# Nanobody variants against the aspartate carbamoyltransferase regulatory chain

The target is the regulatory chain of aspartate carbamoyltransferase from Methanocella arvoryzae.

Target sequence: MTGKRELRVKPIVNGTVIDHITSGQSLNVLKILGINAASRYVVSVLMNVPSGEMKGKDVVKIENRELDPEELDSIALIAPRATINIIRNYEVVGKHRVDPPREVSGLVRCGNPNCISNTNEPVTSRFTVERTGDDIQLRCSYCEYVIDQEIADHLL

Starting nanobody (VHH): QVQLVESGGGLVQPGGSLRLSCAASGFIFSFYDMNWVRQPPGKGLEWVSGISDDGGGTTYADSVEGRFTIIRDNDKKMVYLQMTSLKTEDTAVYYCAREPAGYPGWLGGYLTVEGQGTQVTVSS

Predicted starting complex, target first:
């Protein structure tokens, strides 16, 4: 039986489509990108979309913003399979799968309350990023504390 | 300019097989998920199958699952639809279509039909 098709979210003319986001992580992706009401971008979010390659996915569409490559790498911490599509005049003109950086600074709080980065000193958090397949863990550069689950809960 | 050229259709008896081809040009083919849609006589477009940009994921309408196989070749910029166990209700004009980024064709979006399609007729 063929039902009517309805558009859930229309295609964008220019901007960025972040596809293959781990289901449930789209709002954390926006947080990493610093996108909020003050940013004044038109943003569309599709959550829990079925996917042939994943159990489910989230999709974020950002109108009139082309993402900086440095912003892309941080997304991989919580959405390691995410793909970035740059759209110009309805066409995909650039496509990139996020690749986690080797280090991250100032994005994640260390879980060790005694870490120097959790003191009153002006010490920025710093982690080495370790990857096995799609599994990501963060090792603190100061105290060696490891964050291997719920990385999004540690976002600053 | 975007071009999608479908071929491989024809007249076939029920139970028969056909392979449809779609040649793509005018866009970066490997950047797009691709789909087959069909238009039965006197009816609107109906989604048939989809394949992810790297070929790693495939999806099928319930009516064709187990009988049709979608394949792509990014080096040749081709999409194929291998059809087996054809039924009279598979009679339609078949089109390939690009999927907008992040917008699965089967999830209720419009797929842009660019080509003339290829006629498949299943009849005794």

The site on the target spans strands that mix hydrophobic residues (V17, V49, I87, V92) with charged ones (D19, E91, K95, R97), bordered by loops carrying R5 to R8, P50, G52 and E53. Numbering is sequential along each chain and follows no antibody scheme.

Nothing here is measured in a lab: every structure and outcome is a computational prediction. Each candidate is compared with its parent, the best design so far.

## 1. P104A

The P104A replacement is predicted to reduce affinity for the target. Binder P104 rests against target V49; alanine keeps that contact and adds target L7 as the pose shifts. Binder S52 loses its hydrogen bond to target E53, but binder D53 gains a salt bridge to target R97, so the contacts offer no clear explanation. The parent stays.

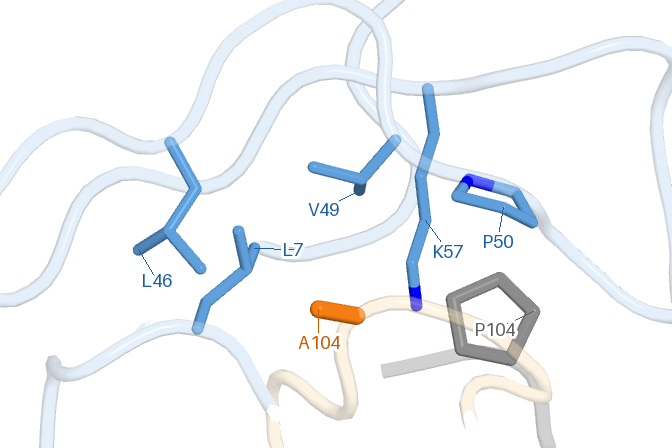
P104A near target L7, V49 and P50, with the parent overlaid on the new pose, the old side chain gray, the new one orange and target residues blue. Only one of the repeated predictions is pictured each time, with dashes for its possible hydrogen bonds; a bond that most other predictions lack is treated as absent in the text.

## 2. G57F/W106F

In simulations of the complex, the G57F/W106F variant binds far less favorably than the parent. Binder G57 originally grazes target G52 and E53, while binder W106 lies against target P50. The variant cannot be placed reliably, so its contacts are unknown and neither replacement can be singled out. It is dropped.

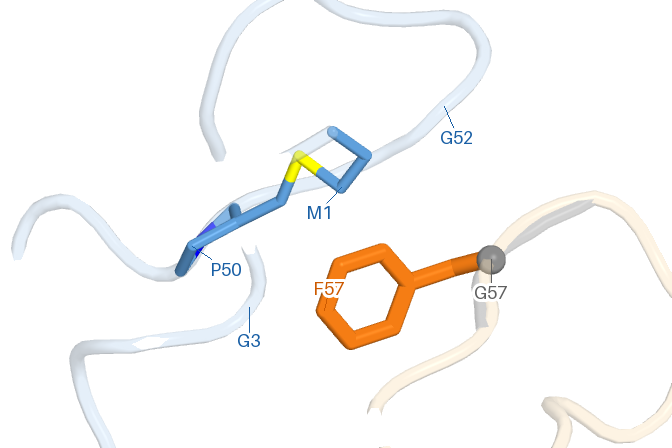
G57F near target M1, G3, P50 and G52, with the parent overlaid on the new pose.

## 3. G56Y/W106F

Grafting G56Y/W106F onto the parent loosens its predicted grip. Binder Y56, like the glycine, only brushes target E53. In a shifted pose, binder F106 keeps target P50 and adds K4, L7 and V49, but hydrogen bonds from binder F31 to target K95 and binder S52 to target E53 disappear. Those losses may outweigh the added packing. The parent stays.

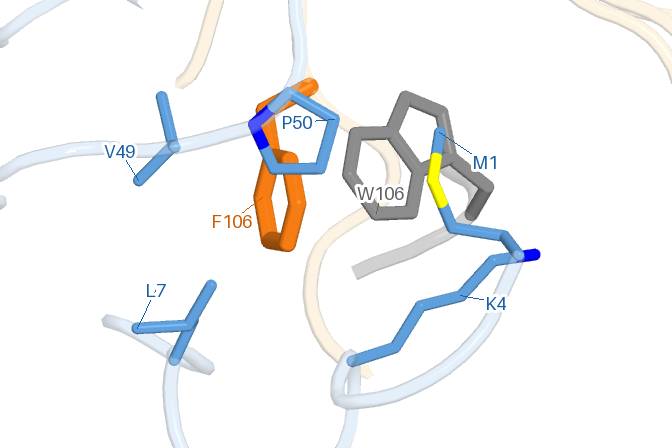
W106F near target K4, L7, V49 and P50, with the parent overlaid on the new pose.

## 4. Y103F

The Y103F replacement is roughly neutral for predicted affinity. Binder Y103 contacts target L7 and V9 and hydrogen-bonds to the V9 backbone. Phenylalanine, lacking the hydroxyl, loses that bond and settles against target V9, L46 and K61 as the pose shifts. The new packing may compensate. Tyrosine is retained.

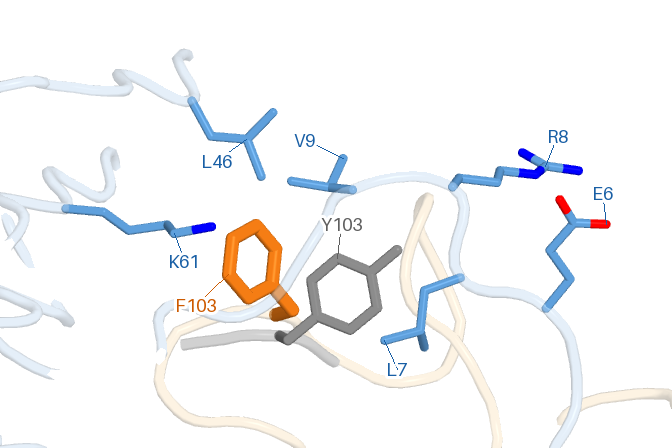
Y103F among target L7, V9, L46 and K61.

## 5. F31I/R98H

The modelled F31I/R98H variant binds much less favorably than the parent, and no dependable pose emerges. In the parent, binder F31 covers target V92 to K95, and binder R98 forms a salt bridge with target E91. Isoleucine lacks the flat ring, and histidine is shorter than arginine and mostly uncharged, so either could contribute. Both are dropped.

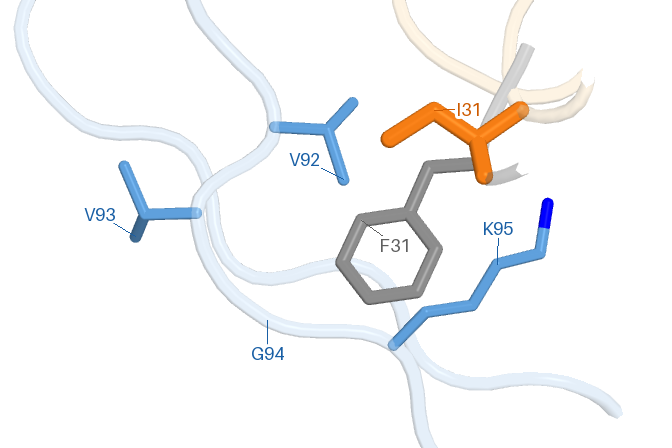
F31I beside target V92, V93, G94 and K95.

## 6. A101W

Grafting A101W onto the parent greatly loosens its predicted grip. Binder A101 tucks against target V17 and N85 on the strand surface. The variant has no trustworthy pose; a plausible inference is that tryptophan is too large for this space. The parent stays.

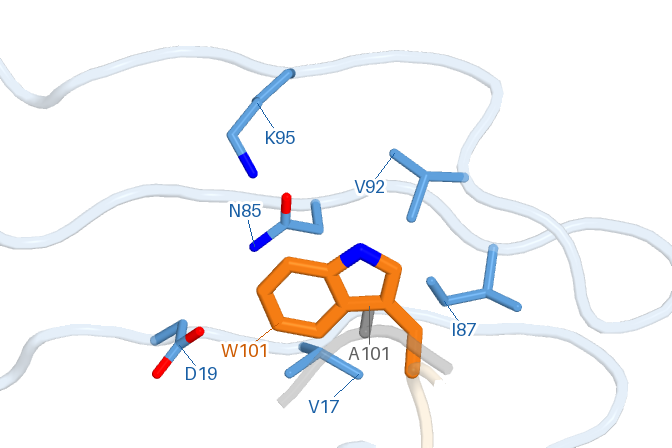
A101W near target V17, D19, N85, I87 and V92.

## 7. D53W

The D53W replacement is predicted to enhance affinity. Binder D53 forms a salt bridge with target K95 but also sits near target E53, another negative charge. Tryptophan instead lies against target T83 and K95, probably relieving repulsion while covering the lysine's hydrocarbon stem.

The pose shifts: binder D54 gains a salt bridge to target R97, the binder G102 backbone hydrogen-bonds to target D19, and binder P100 leaves target P11. This candidate becomes the parent.

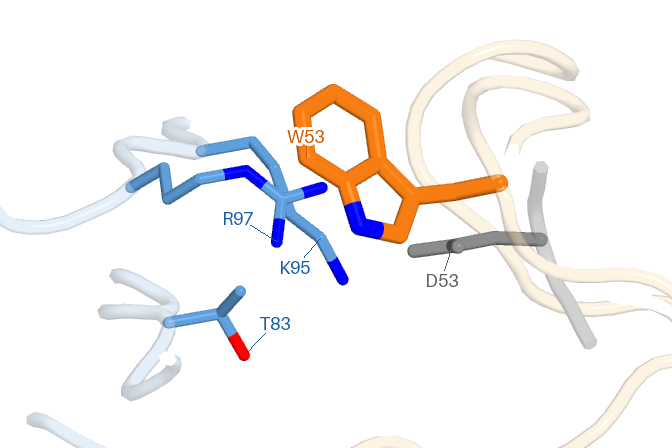
D53W beside target T83, K95 and R97.

## 8. F31D/Y32R

In simulations, the F31D/Y32R variant binds far less favorably than the parent and cannot be positioned with confidence. In the parent, binder F31 spans target V92 to K95, while binder Y32 leans on target V92 and hydrogen-bonds to its backbone and to target E91. Charged side chains probably substitute poorly for this aromatic packing, though their separate effects are unknown. The parent stays.

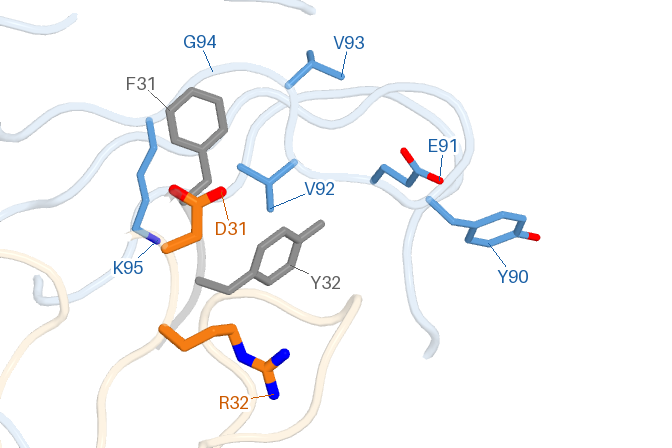
F31D/Y32R along target Y90 to K95.

## 9. A101P/P104A

Grafting A101P/P104A onto the parent improves its predicted grip. Binder A101 contacts only target N85 in this parent, whereas proline also reaches target V17 and V92. Binder position 104 moves from skimming target P50 to resting on V49. The pose shifts, and binder Y103 loses contacts with target V9, K10 and K61.

Proline's compact ring may fill space that cannot hold tryptophan. P104A alone is unfavorable in candidate 1, which points toward A101P, but that parent differs, so the credit stays with the pair. Both are carried forward.

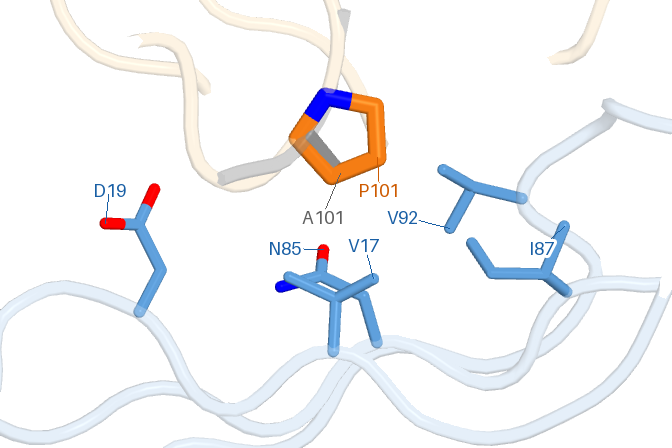
A101P among target V17, D19, N85, I87 and V92.

## 10. G108D

The G108D replacement is about neutral for computed affinity. Binder G108 has no consistent target contact, and aspartate only skims target T2, G3 and K4, probably remaining mostly in solvent. Elsewhere, gains including a backbone hydrogen bond between binder G105 and target R8 accompany lost contact between binder P101 and target V17. Glycine is retained.

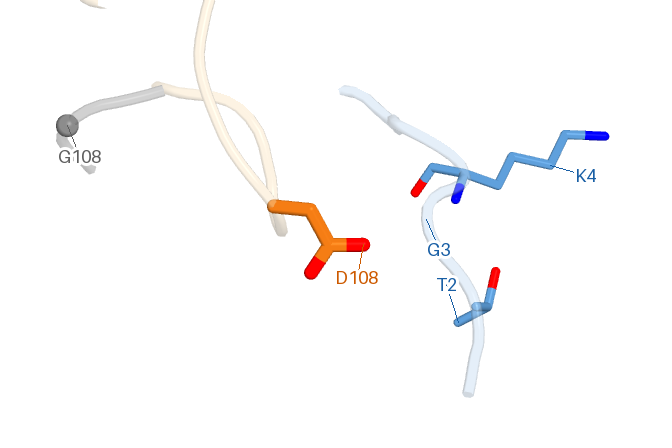
G108D near target T2, G3 and K4, with the parent overlaid on the new pose.

## 11. I28L/S52H

In the modelled complex, the I28L/S52H variant binds less favorably than the parent. Binder position 28 remains marginal to target V92 and V93. Binder H52 presses against and hydrogen-bonds to target E53, which serine only brushes in this parent, while binder P101 loses target V17. That loss is tolerated in candidate 10, so the contacts leave the decline unexplained. The parent stays.

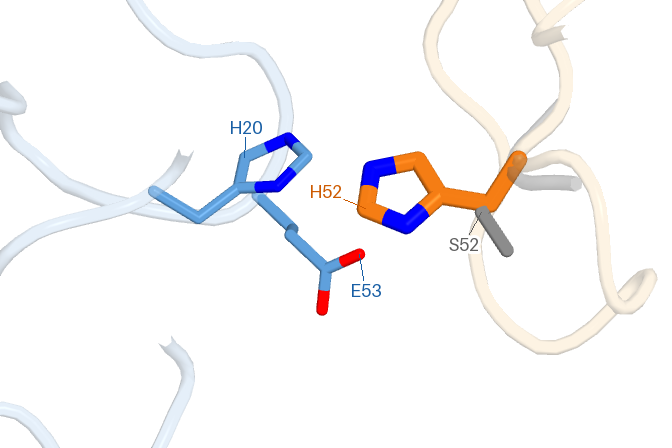
S52H beside target H20 and E53.

## 12. A104Q

Grafting A104Q onto the parent leaves its predicted grip essentially unchanged. Binder A104 touches target V49; glutamine instead reaches target L46 and hydrogen-bonds to the backbone of target R8 and V9. The cost of desolvating and ordering a flexible polar side chain may cancel those gains. Alanine is retained.

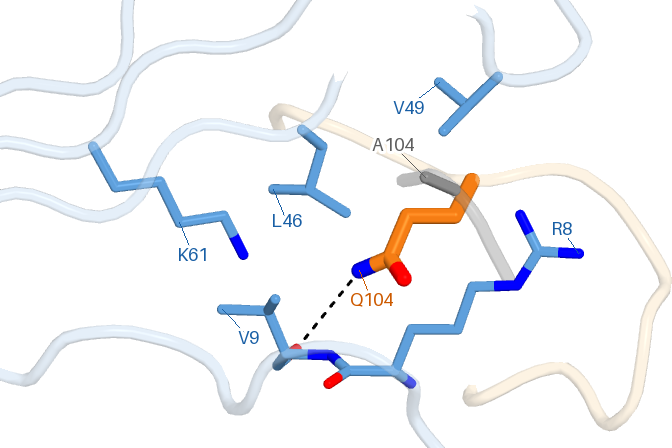
A104Q among target R8, V9, L46 and V49.

## 13. R98Y/G105W

The R98Y/G105W replacements are predicted to reduce affinity sharply. Tyrosine at binder position 98 loses the salt bridge to target E91 and finds no stable partner. Binder W105 reaches target P50 and S51, where glycine makes no lasting contact. In the shifted pose, binder F31 loses target V93 and G94, and binder Y32 loses its hydrogen bond to target E91. Disruption along this strand may explain the decline, but neither replacement is isolated. Both are dropped.

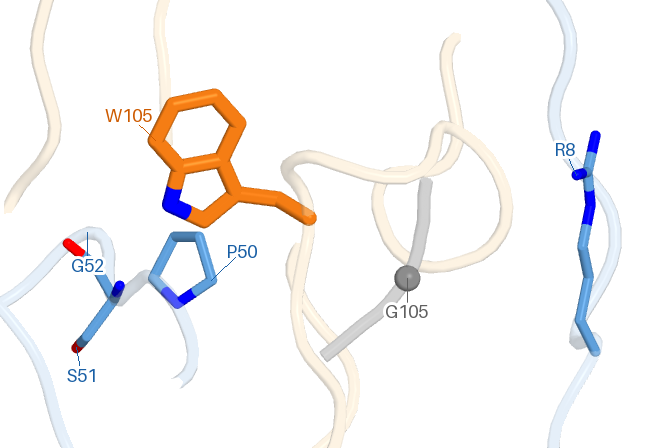
G105W near target R8, P50, S51 and G52.

## 14. F31V/Y110W

In simulations, the F31V/Y110W variant binds about as favorably as the parent. Binder V31 gives up target V93 and G94 but keeps V92, K95 and the backbone hydrogen bond to K95. Binder I28 takes over target V93, perhaps compensating for the missing ring. Binder position 110 goes from no regular contact to grazing target R5. The parent stays.

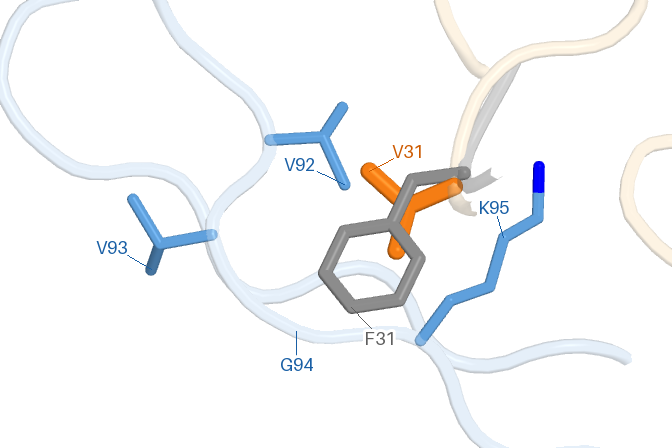
F31V beside target V92, V93, G94 and K95.

## 15. W53D/G102S

Grafting W53D/G102S onto the parent greatly loosens its modelled grip. Binder D53 keeps contact with target K95 and restores their salt bridge. Binder S102 trades glycine's hydrogen bond to target D19 for contacts with target I12, K61, I87 and Y90. The pose shifts, and binder F31 and Y32 lose part of their hold on target V92 to G94. Reversing the favorable D53W probably contributes, but serine's share is unknown. The parent stays.

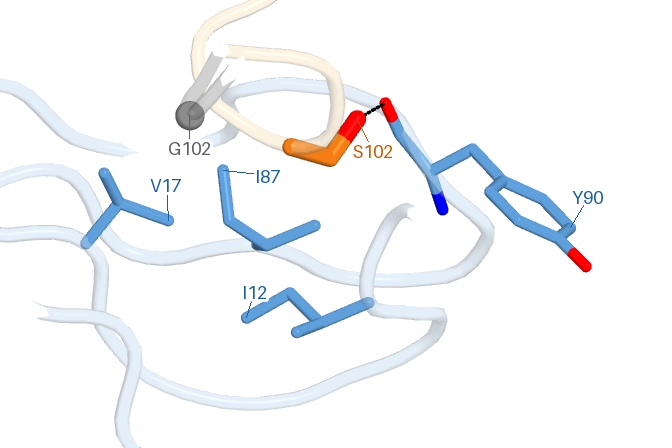
G102S near target I12, V17, I87 and Y90, with the parent overlaid on the new pose.

## 16. L107D/Y110G

The L107D/Y110G replacements are predicted to enhance affinity slightly. Binder position 107 has no persistent target contact before or after. Binder Y110 likewise has none, and glycine only brushes target R5, E6 and L7. These contacts do not explain the small gain. Both replacements are carried forward.

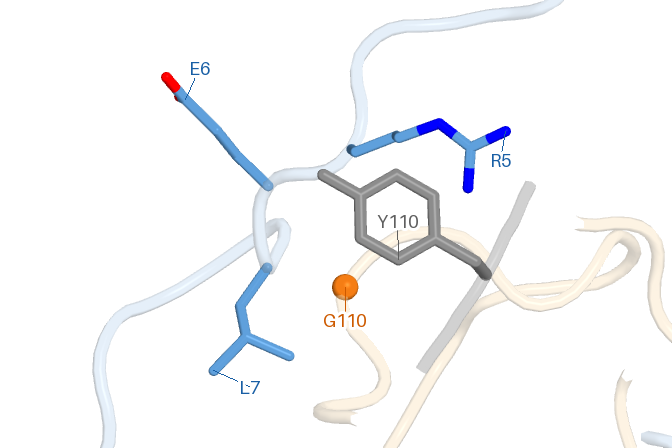
Y110G near target R5, E6 and L7, with the parent overlaid on the new pose.

## The final design and what the target favors

Candidate 16 is the best overall. It carries D53W/A101P/P104A/L107D/Y110G and is predicted to bind far more favorably than the starting nanobody, with a confidently modelled interface.

Final sequence: QVQLVESGGGLVQPGGSLRLSCAASGFIFSFYDMNWVRQPPGKGLEWVSGISWDGGGTTYADSVEGRFTIIRDNDKKMVYLQMTSLKTEDTAVYYCAREPPGYAGWDGGGLTVEGQGTQVTVSS

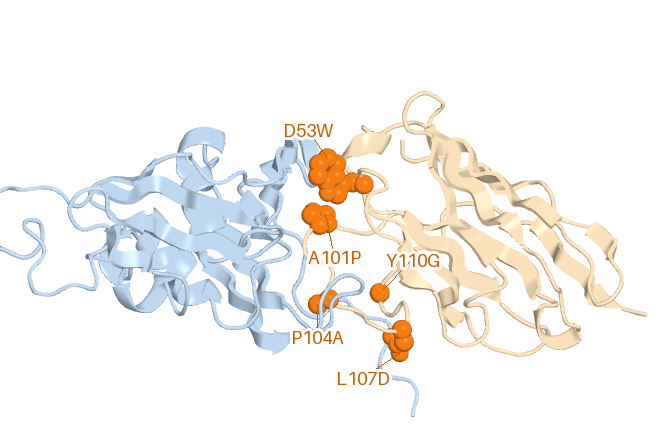
The whole final complex, with the target pale blue, the binder pale orange and side chains that differ from the start as orange spheres.

The predictions favor a firm hold on the target strand from E91 to K95. The binder supplies this through a hydrophobic residue at 31, a hydrogen-bonding tyrosine at 32, and arginine at 98 paired with target E91. Phenylalanine serves at 31, and valine is tolerated alongside Y110W.

At binder position 53, they favor a broad aromatic side chain against target T83 and K95, with neighboring binder D54 pairing with target R97. At binder position 101, they favor a compact nonpolar residue: proline, introduced together with A104, sits against target V17, N85, I87 and V92. The binder G102 backbone engages target D19, and binder W106 covers target P50. Binder positions 103, 104 and 108 tolerate some variation.

The predictions argue against great bulk at binder position 101, an acid at 53 near target E53, and combinations that put charges at 31 and 32 or remove R98 or W106. They also disfavor variants that gain contacts elsewhere while giving up part of the hold on the target's E91 to K95 strand.